Designing a minibinder against RuvC

The target was the crossover junction endodeoxyribonuclease RuvC: MRILGIDPGYAIMGYGVLDYNGNRFKTVGYGSVETEAGLPMPERLKLLYDGLTEIIQKYEPDEVSIEELFFNRNVTTAIGVGEARGVAMLACVEGGLVVSEYTPMQIKQALVGYGKAEKAQVQMMVKTILNLPEVPKPDDTADAVAAAICHAHSRNARGLGR

The starting binder was: QLSEYLEYARRAAEADPEEFERIAEELRANADDPRIRNLAFIFENIYAQEQEMDPSQATEENTFRGRFRLIREILQ

Predicted structure:
């Protein structure tokens, strides 16, 4: 089974692609879709849509995991992130994919065992669980891979029915 | 809490094959705790990777024990 993890953002959208079979991950690929500052938002959103569409076509994932927008006191950038998130969901649905969403707390719990873990701890766990030579960069990429791992953990818990 | 998780990571970092199996049994027996269930999943993934690893490719850091040593450090 192949999982695509997405960390949505309008400047940087992180992605990670993992194969999960027999309780074992294999890292297939990861990276980001980046848009230039100064482009009008509609053009940035189109670049995100097109970029994610190419990733879906290239990797042919079976399932998608997206980090939920975590509402906090800084709403200045939340609208742009929400727009990028909507574009990502649209690209996934047009690709015939079902999208699962996970909160930052769920991702931290799955990766570290503690829902209030630091992002740096989550990112180091990504490296360690997948036996990578380094933490994926930019941070958005590592966060997207963490969302994919979280999805695999959550699927197994539901699949066991307990 | 996190201390029980750290203790399992510490034991895994020092485990011989028999302790290995004891840890696996304990994690399964306590899988009702969501935090232990997440650790069980991580344990199973890393253990499966170790079982498939070519022994000639093993390093101090990429073995089951080495990776749990790193996990212990990350969580402290």
């Amino acid at each position: 089974m192949r999982i695509l993890g997405i960390d949505p953002g309008y400047a940087i959208m992180g992605y990670g692609v993992l194969d999960y079979n027999g309780n074992r991950f294999k890292t297939v690929g990861y990276g980001s879709v980046e848009t230039e500052a100064g482009l009008p938002m509609p053009e940035r959103l189109k670049l995100l849509y097109d970029g994610l569409t190419e990733i879906i076509q290239k990797y042919e994932p079976d399932e998608v995991s997206i980090e939920e927008l975590f509402f906090n006191r800084n709403v200045t950038t939340a609208i742009g992130v929400g727009e990028a998130r909507g574009v990502a969901m649209l690209a996934c649905v047009e690709g015939g994919l079902v999208v699962s969403e996970y909160t930052p707390m769920q991702i931290k719990q799955a990766l570290v065992g503690y829902g209030k873990a630091e992002k740096a701890q989550v990112q180091m766990m990504v490296k360690t669980i997948l036996n990578l030579p380094e933490v994926p960069k930019p941070d958005d990429t590592a966060d997207a891979v963490a969302a994919a791992i979280c999805h695999a953990h959550s699927r197994n818990a539901r699949g066991l029915g307990r | 809490q996190l201390s029980e998780y750290l203790e399992y990571a510490r034991r895994a970092a020092e485990a011989d094959p028999e302790e290995f199996e004891r840890i696996a049994e304990e994690l399964r027996a306590n899988a009702d705790d969501p935090r232990i269930r997440n650790l069980a999943f991580i344990f199973e993934n890393i253990y499966a990777q170790e079982q498939e690893m070519d022994p000639s490719q093993a390093t101090e850091e990429n073995t089951f024990r080495g990776r749990f040593r790193l996990i212990r450090e990350i969580l402290q």

All structures and outcomes here were computed, by comparing predicted interfaces, and none was measured.

The first design put tryptophan in place of the binder's Arg35, which grazed target Gln109 and Gly113, and leucine in place of Arg67, which lay against target Thr128 and Asn131. The calculation strongly disfavored it. No reliable pose emerged, so neither change could be singled out.

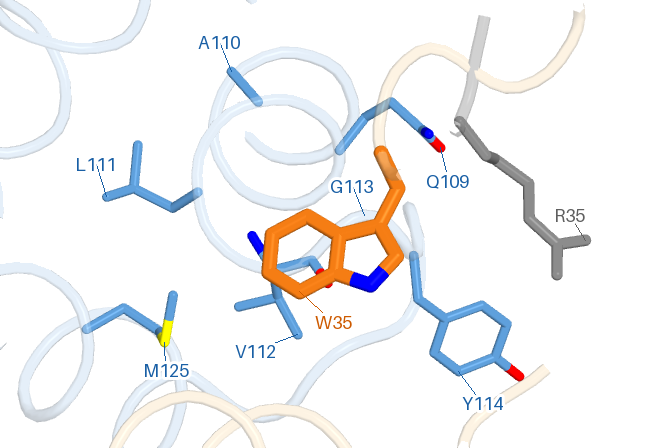
Tryptophan (orange) in place of Arg35 (gray), overlaid on the earlier pose near target Gln109 and Gly113 (blue). Each close-up shows one of several predicted models, with close polar atoms joined by dashes; the text follows the consensus of the predictions, so the two can differ.

Next came tyrosine in place of Arg67 and phenylalanine in place of Ile74, which nestled against target Gln121, Met124 and Met125. This was a far poorer predicted binder. It could not be placed with confidence, perhaps because the rings were too bulky for that target helix.

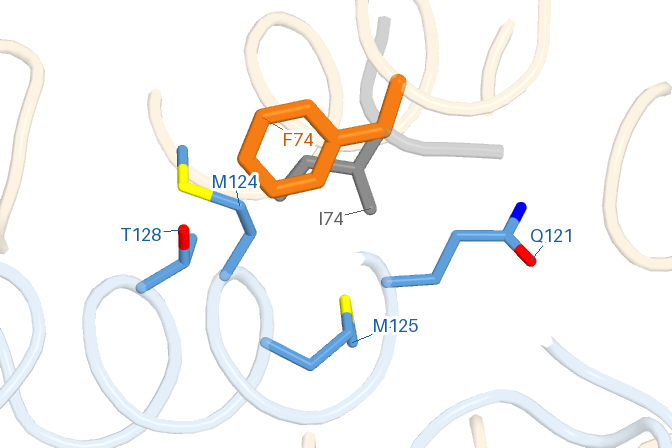
Phenylalanine in place of Ile74, overlaid on the earlier pose beside target Gln121, Met124 and Met125.

Leucine in place of Ala40 and tyrosine in place of Arg72 altered positions with no consistent target contact. The pair was predicted to be beneficial and gave the new working design. Neither new residue engaged RuvC, but binder Arg67 gained a hydrogen bond to the backbone of target Ile129, suggesting an indirect effect on how the helices sat.

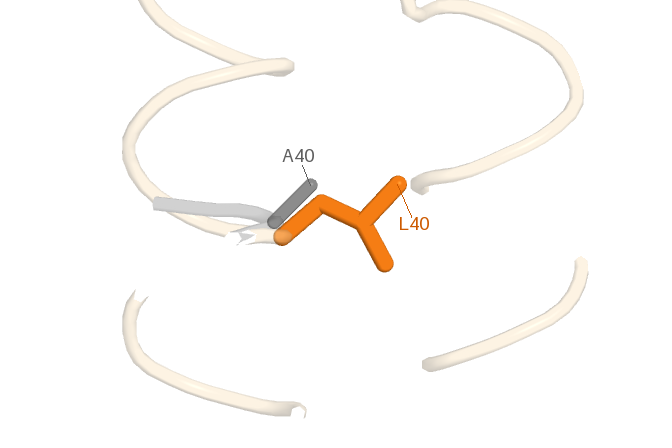
Leucine in place of Ala40, with no target residue near enough to show.

Leucine was then tried in place of both Arg35, at the edge of the interface, and Ile74, beside the target methionines. The calculation disfavored this. Leu35 rested on target Gly113 and Leu74 kept isoleucine's partners, while binder Arg67 lost its new hydrogen bond, possibly through a small packing adjustment.

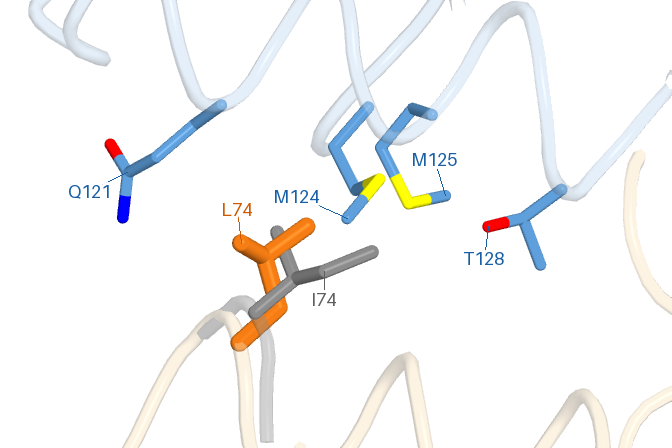
Leucine in place of Ile74, beside target Gln121, Met124 and Met125.

Alanine in place of Asn45 and glutamine in place of Arg67 changed two residues that bonded to target backbone, the first at Phe25 and Ile129, the second at Thr128 and Ile129. Binding was predicted to diminish sharply. Ala45 still touched target Phe25, and Gln67 target Thr128, but the hydrogen bonds were gone, and contact alone was apparently no substitute.

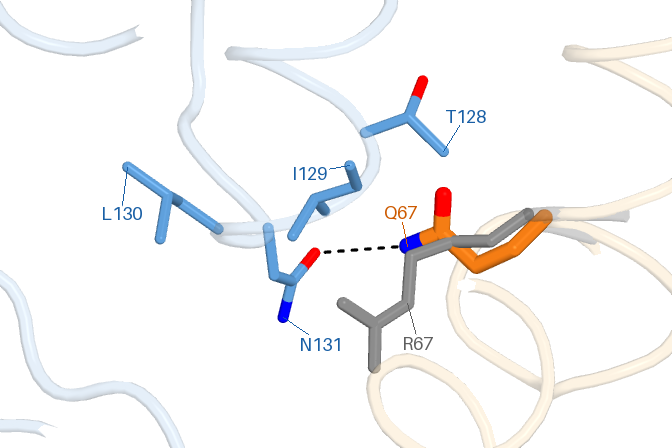
Glutamine in place of Arg67, near target Thr128, Ile129 and Asn131.

The same backbone-binding pair was changed again, with tyrosine in place of Asn45 and threonine in place of Arg67. The result was a poorer predicted binder than the working design. Tyr45 preserved asparagine's hydrogen bonds, but Thr67 met only target Met125, probably being too short to reach arginine's partners. The pose shifted, and binder Asn38 lost its bonds to target backbone.

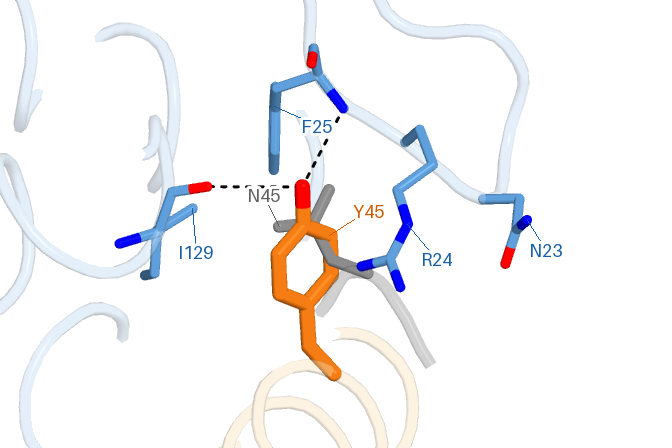
Tyrosine in place of Asn45, among target Arg24, Phe25 and Ile129.

Another design had tyrosine in place of Gln49, which touched target Arg24 and bonded to the backbone of target Ile129, and aspartate in place of Glu61, in a loop off the interface. It was predicted to be highly deleterious. Tyr49 bonded to target Asn131 instead, and binder Asn45 lost its bonds to target Phe25 and Ile129, as though the ring had disturbed the neighboring polar network.

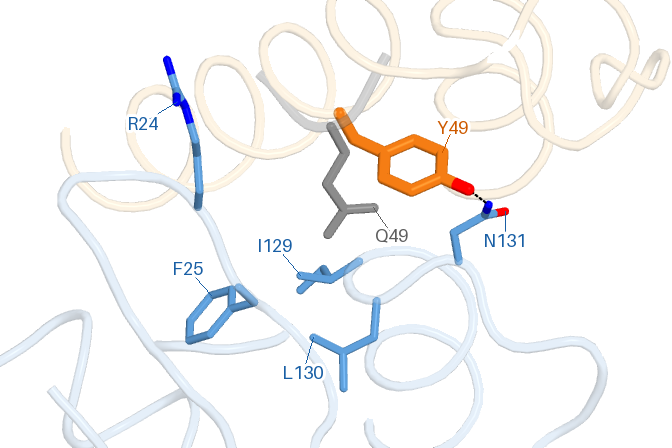
Tyrosine in place of Gln49, near target Arg24, Ile129 and Asn131.

Tyrosine in place of the peripheral Arg35 was paired with aspartate in place of Glu52, the salt-bridge partner of target Arg24. The calculation heavily disfavored the combination. Tyr35 lay on target Gly113 and the salt bridge survived, yet binder Asn45 again let go of the target backbone. Keeping the bridge with a shorter acid may have pulled the helix out of position.

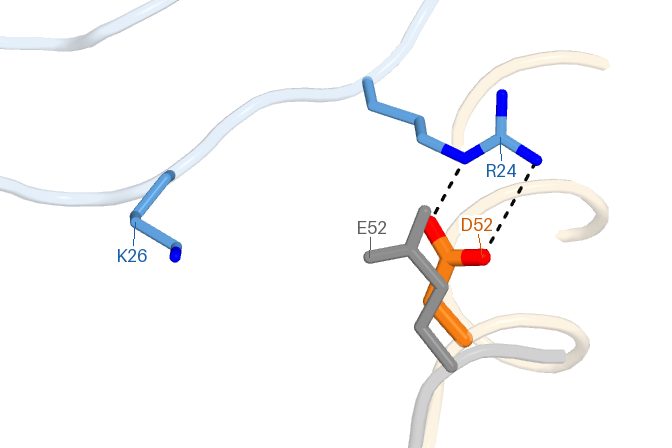
Aspartate in place of Glu52, with target Arg24 and Lys26.

Lysine went in place of Ala48, which sat against target Arg24, and glycine in place of Leu75, which contacted target Val112. Predicted binding diminished greatly, and no dependable pose was found. A positive charge beside the target arginine could be responsible, as could glycine, which removes hydrophobic surface and loosens helices.

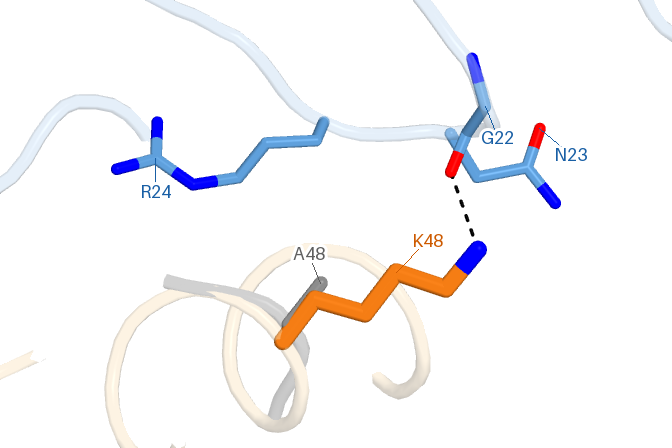
Lysine in place of Ala48, near target Asn23 and Arg24.

The next design put glycine in place of Tyr5, which covered target Val112 and Gly113, and serine in place of Phe41, which sat among target Tyr20, Phe25, Ile149, Ala152 and His153. This was predicted to be about neutral and was not kept. Gly5 made no lasting contact, but Ser41 hydrogen-bonded to target His153, and binder Glu44 to target Asn23. These polar gains may have offset the lost aromatic packing.

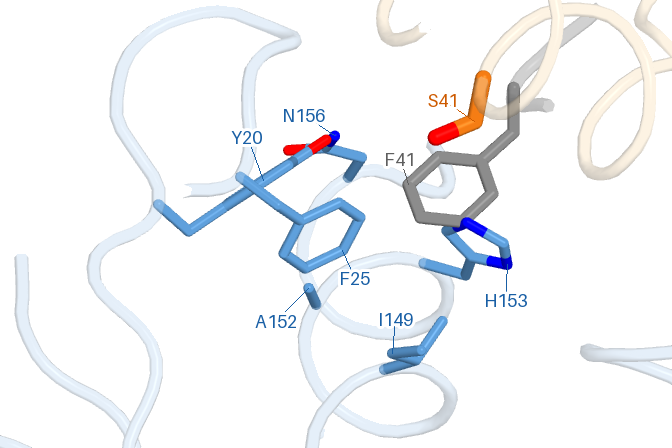
Serine in place of Phe41, among target Tyr20, Phe25 and His153.

Lysine in place of Asn45 and glutamine in place of Glu52 changed a backbone-binding residue and the partner of target Arg24. The design was a much poorer predicted binder, with no trustworthy pose. Adding a positive charge while removing a negative one probably suited the surroundings of that arginine badly.

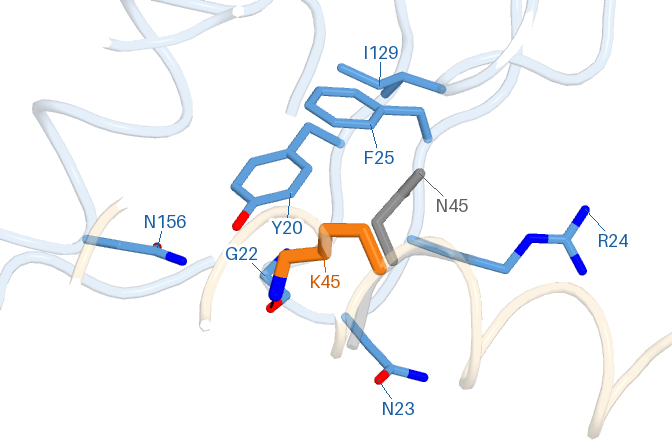
Lysine in place of Asn45, near target Arg24, Phe25 and Ile129.

Arginine in place of Glu52, opposite target Arg24, came with tyrosine in place of Arg67, which bonded to the target backbone at Thr128 and Ile129. These changes were predicted to be severely deleterious. The binder's placement became uncertain; charge repulsion and the loss of Arg67's hydrogen bonds were both plausible causes.

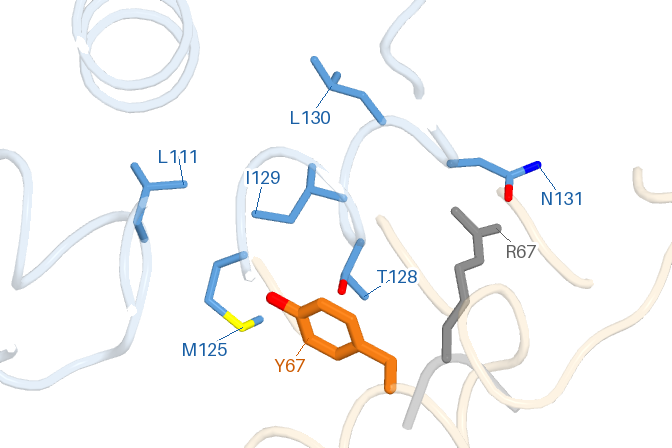
Tyrosine in place of Arg67, near target Thr128, Ile129 and Asn131.

Tyrosine was then put in place of Ala48, beside target Arg24, with proline in place of the backbone-binding Arg67. The calculation strongly disfavored this design. Tyr48 spread over target Asn23 and Arg24, while Pro67 merely touched target Thr128. Proline cannot donate hydrogen bonds and tends to distort helices, which may have outweighed the added contact.

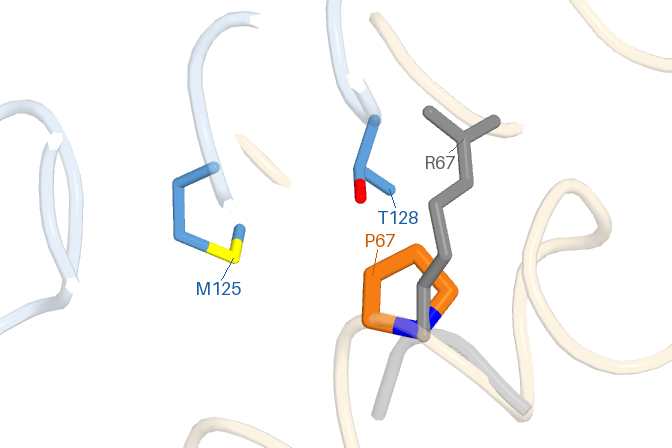
Proline in place of Arg67, with the earlier binder overlaid on the new pose, near target Met125 and Thr128.

Alanine in place of Glu18, off the interface, accompanied threonine in place of Asn38, which bonded to the target backbone at Gln109 and Ala110. Together they were predicted to boost binding, and both entered the working design. Thr38 kept the bond to target Gln109 and fitted against target Gly113 and His153, while binder Tyr5 gained a bond to the backbone of target Val112. Threonine's combination of hydroxyl and methyl may suit this spot, though Ala18 could also have contributed.

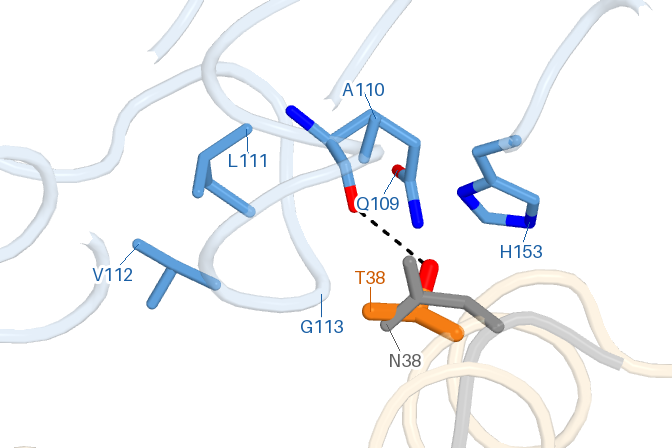
Threonine in place of Asn38, among target Gln109, Gly113 and His153.

Serine in place of that Thr38 was combined with leucine in place of Ile74, whose backbone bonded to target Gln121. This made a poorer predicted binder. Ser38 hydrogen-bonded to target Gln109 and His153 but lacked threonine's packing, and Leu74 kept its packing but lost its bond. Either the missing methyl or the altered branching could have mattered.

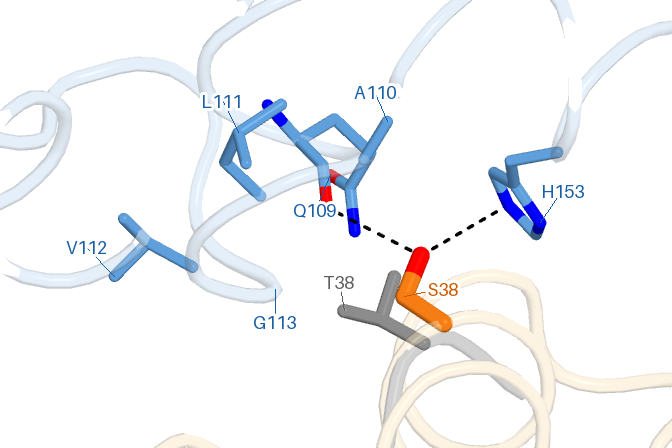
Serine in place of Thr38, near target Gln109, Gly113 and His153.

Asparagine returned in place of Thr38, alongside glutamate in place of Leu70, which only brushed target Thr128. Binding was predicted to diminish markedly. Glu70 formed a salt bridge with target Lys127 and a hydrogen bond with target Thr128, but Asn38 bonded to target His153 instead of Gln109, and binder Tyr5 lost its bond to target Val112. The new polar contacts apparently did not make up for those to the backbone.

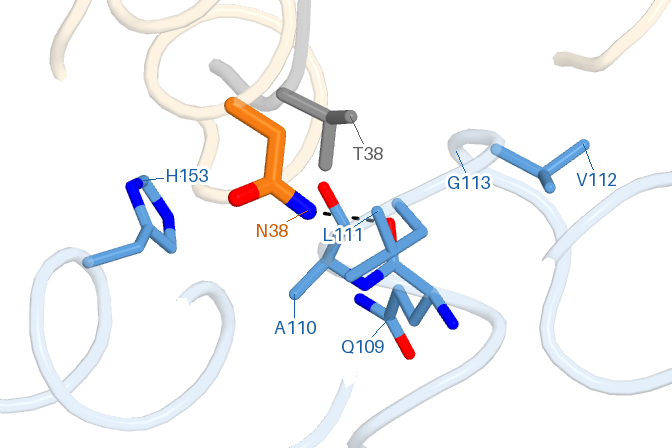
Asparagine in place of Thr38, near target Gln109, Ala110 and His153.

Aspartate in place of Glu44 and isoleucine in place of Met53 changed residues that skimmed target Asn23 and Asn131, respectively. The calculation disfavored them by a wide margin. Asp44 settled against target Asn23, Ile53 had no stable partner, and binder Gln49 left target Arg24. These modest differences did not explain so large an effect.

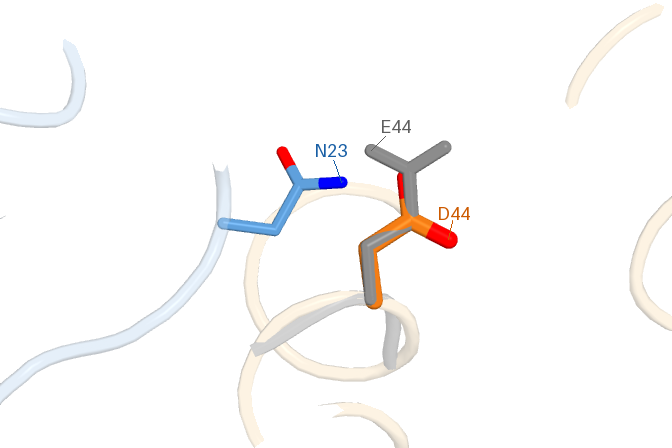
Aspartate in place of Glu44, beside target Asn23.

Arginine went in place of Leu6, which had no regular target contact, and alanine in place of Leu70, at the fringe of target Thr128. This was a better predicted binder and became the working design. Neither position changed its contacts, but binder Leu2 now met target Tyr114, binder Tyr5 met target Gly113, and the backbones of binder Asn45 and target Asn23 bonded. Binder Arg67 gave up its bond to target Ile129. The benefit was probably indirect, from a subtle reseating of the helices.

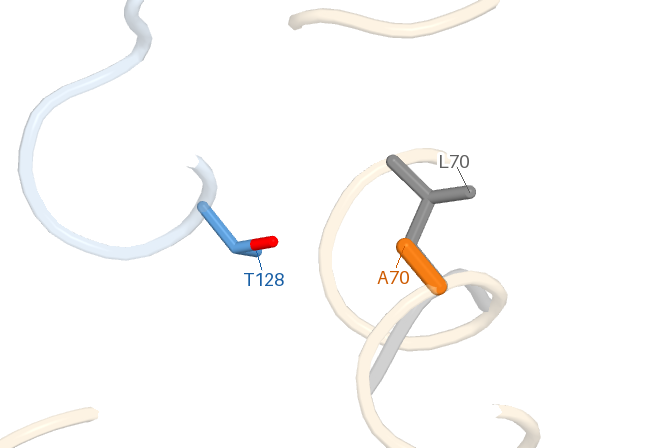
Alanine in place of Leu70, near target Thr128.

That design was the best overall and a far better predicted binder than the start, with a confidently modelled interface. It carried Arg6, Ala18, Thr38, Leu40, Ala70 and Tyr72: QLSEYREYARRAAEADPAEFERIAEELRANADDPRIRTLLFIFENIYAQEQEMDPSQATEENTFRGRFRAIYEILQ

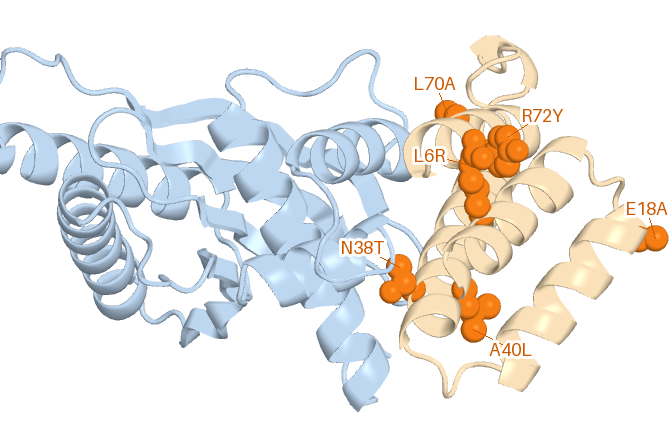
The final complex, with RuvC pale blue, the binder pale orange and side chains that differ from the start as orange spheres.

The predictions favored a binder that hydrogen-bonds to RuvC's exposed backbone. That meant threonine at position 38 for target Gln109, amides at 45 and 49 for target Phe25 and Ile129, and a long arginine at 67 for target Thr128. They also favored glutamate at 52 and a small residue at 48 facing target Arg24, with isoleucine at 74 against the target methionines. Binder Ile42 and Ile71 added hydrophobic contact but were never varied, whereas binder Tyr5 and Phe41, despite their broad packing, could be replaced together at little predicted cost.

The calculation disfavored every design that replaced binder Arg35, Asn45, Glu52, Arg67 or Ile74, or brought positive charge near target Arg24, although changes always came in pairs and individual blame remains an inference. Most retained changes lay outside the direct contacts, so the predictions favored keeping the polar network intact and adjusting the helices that support it.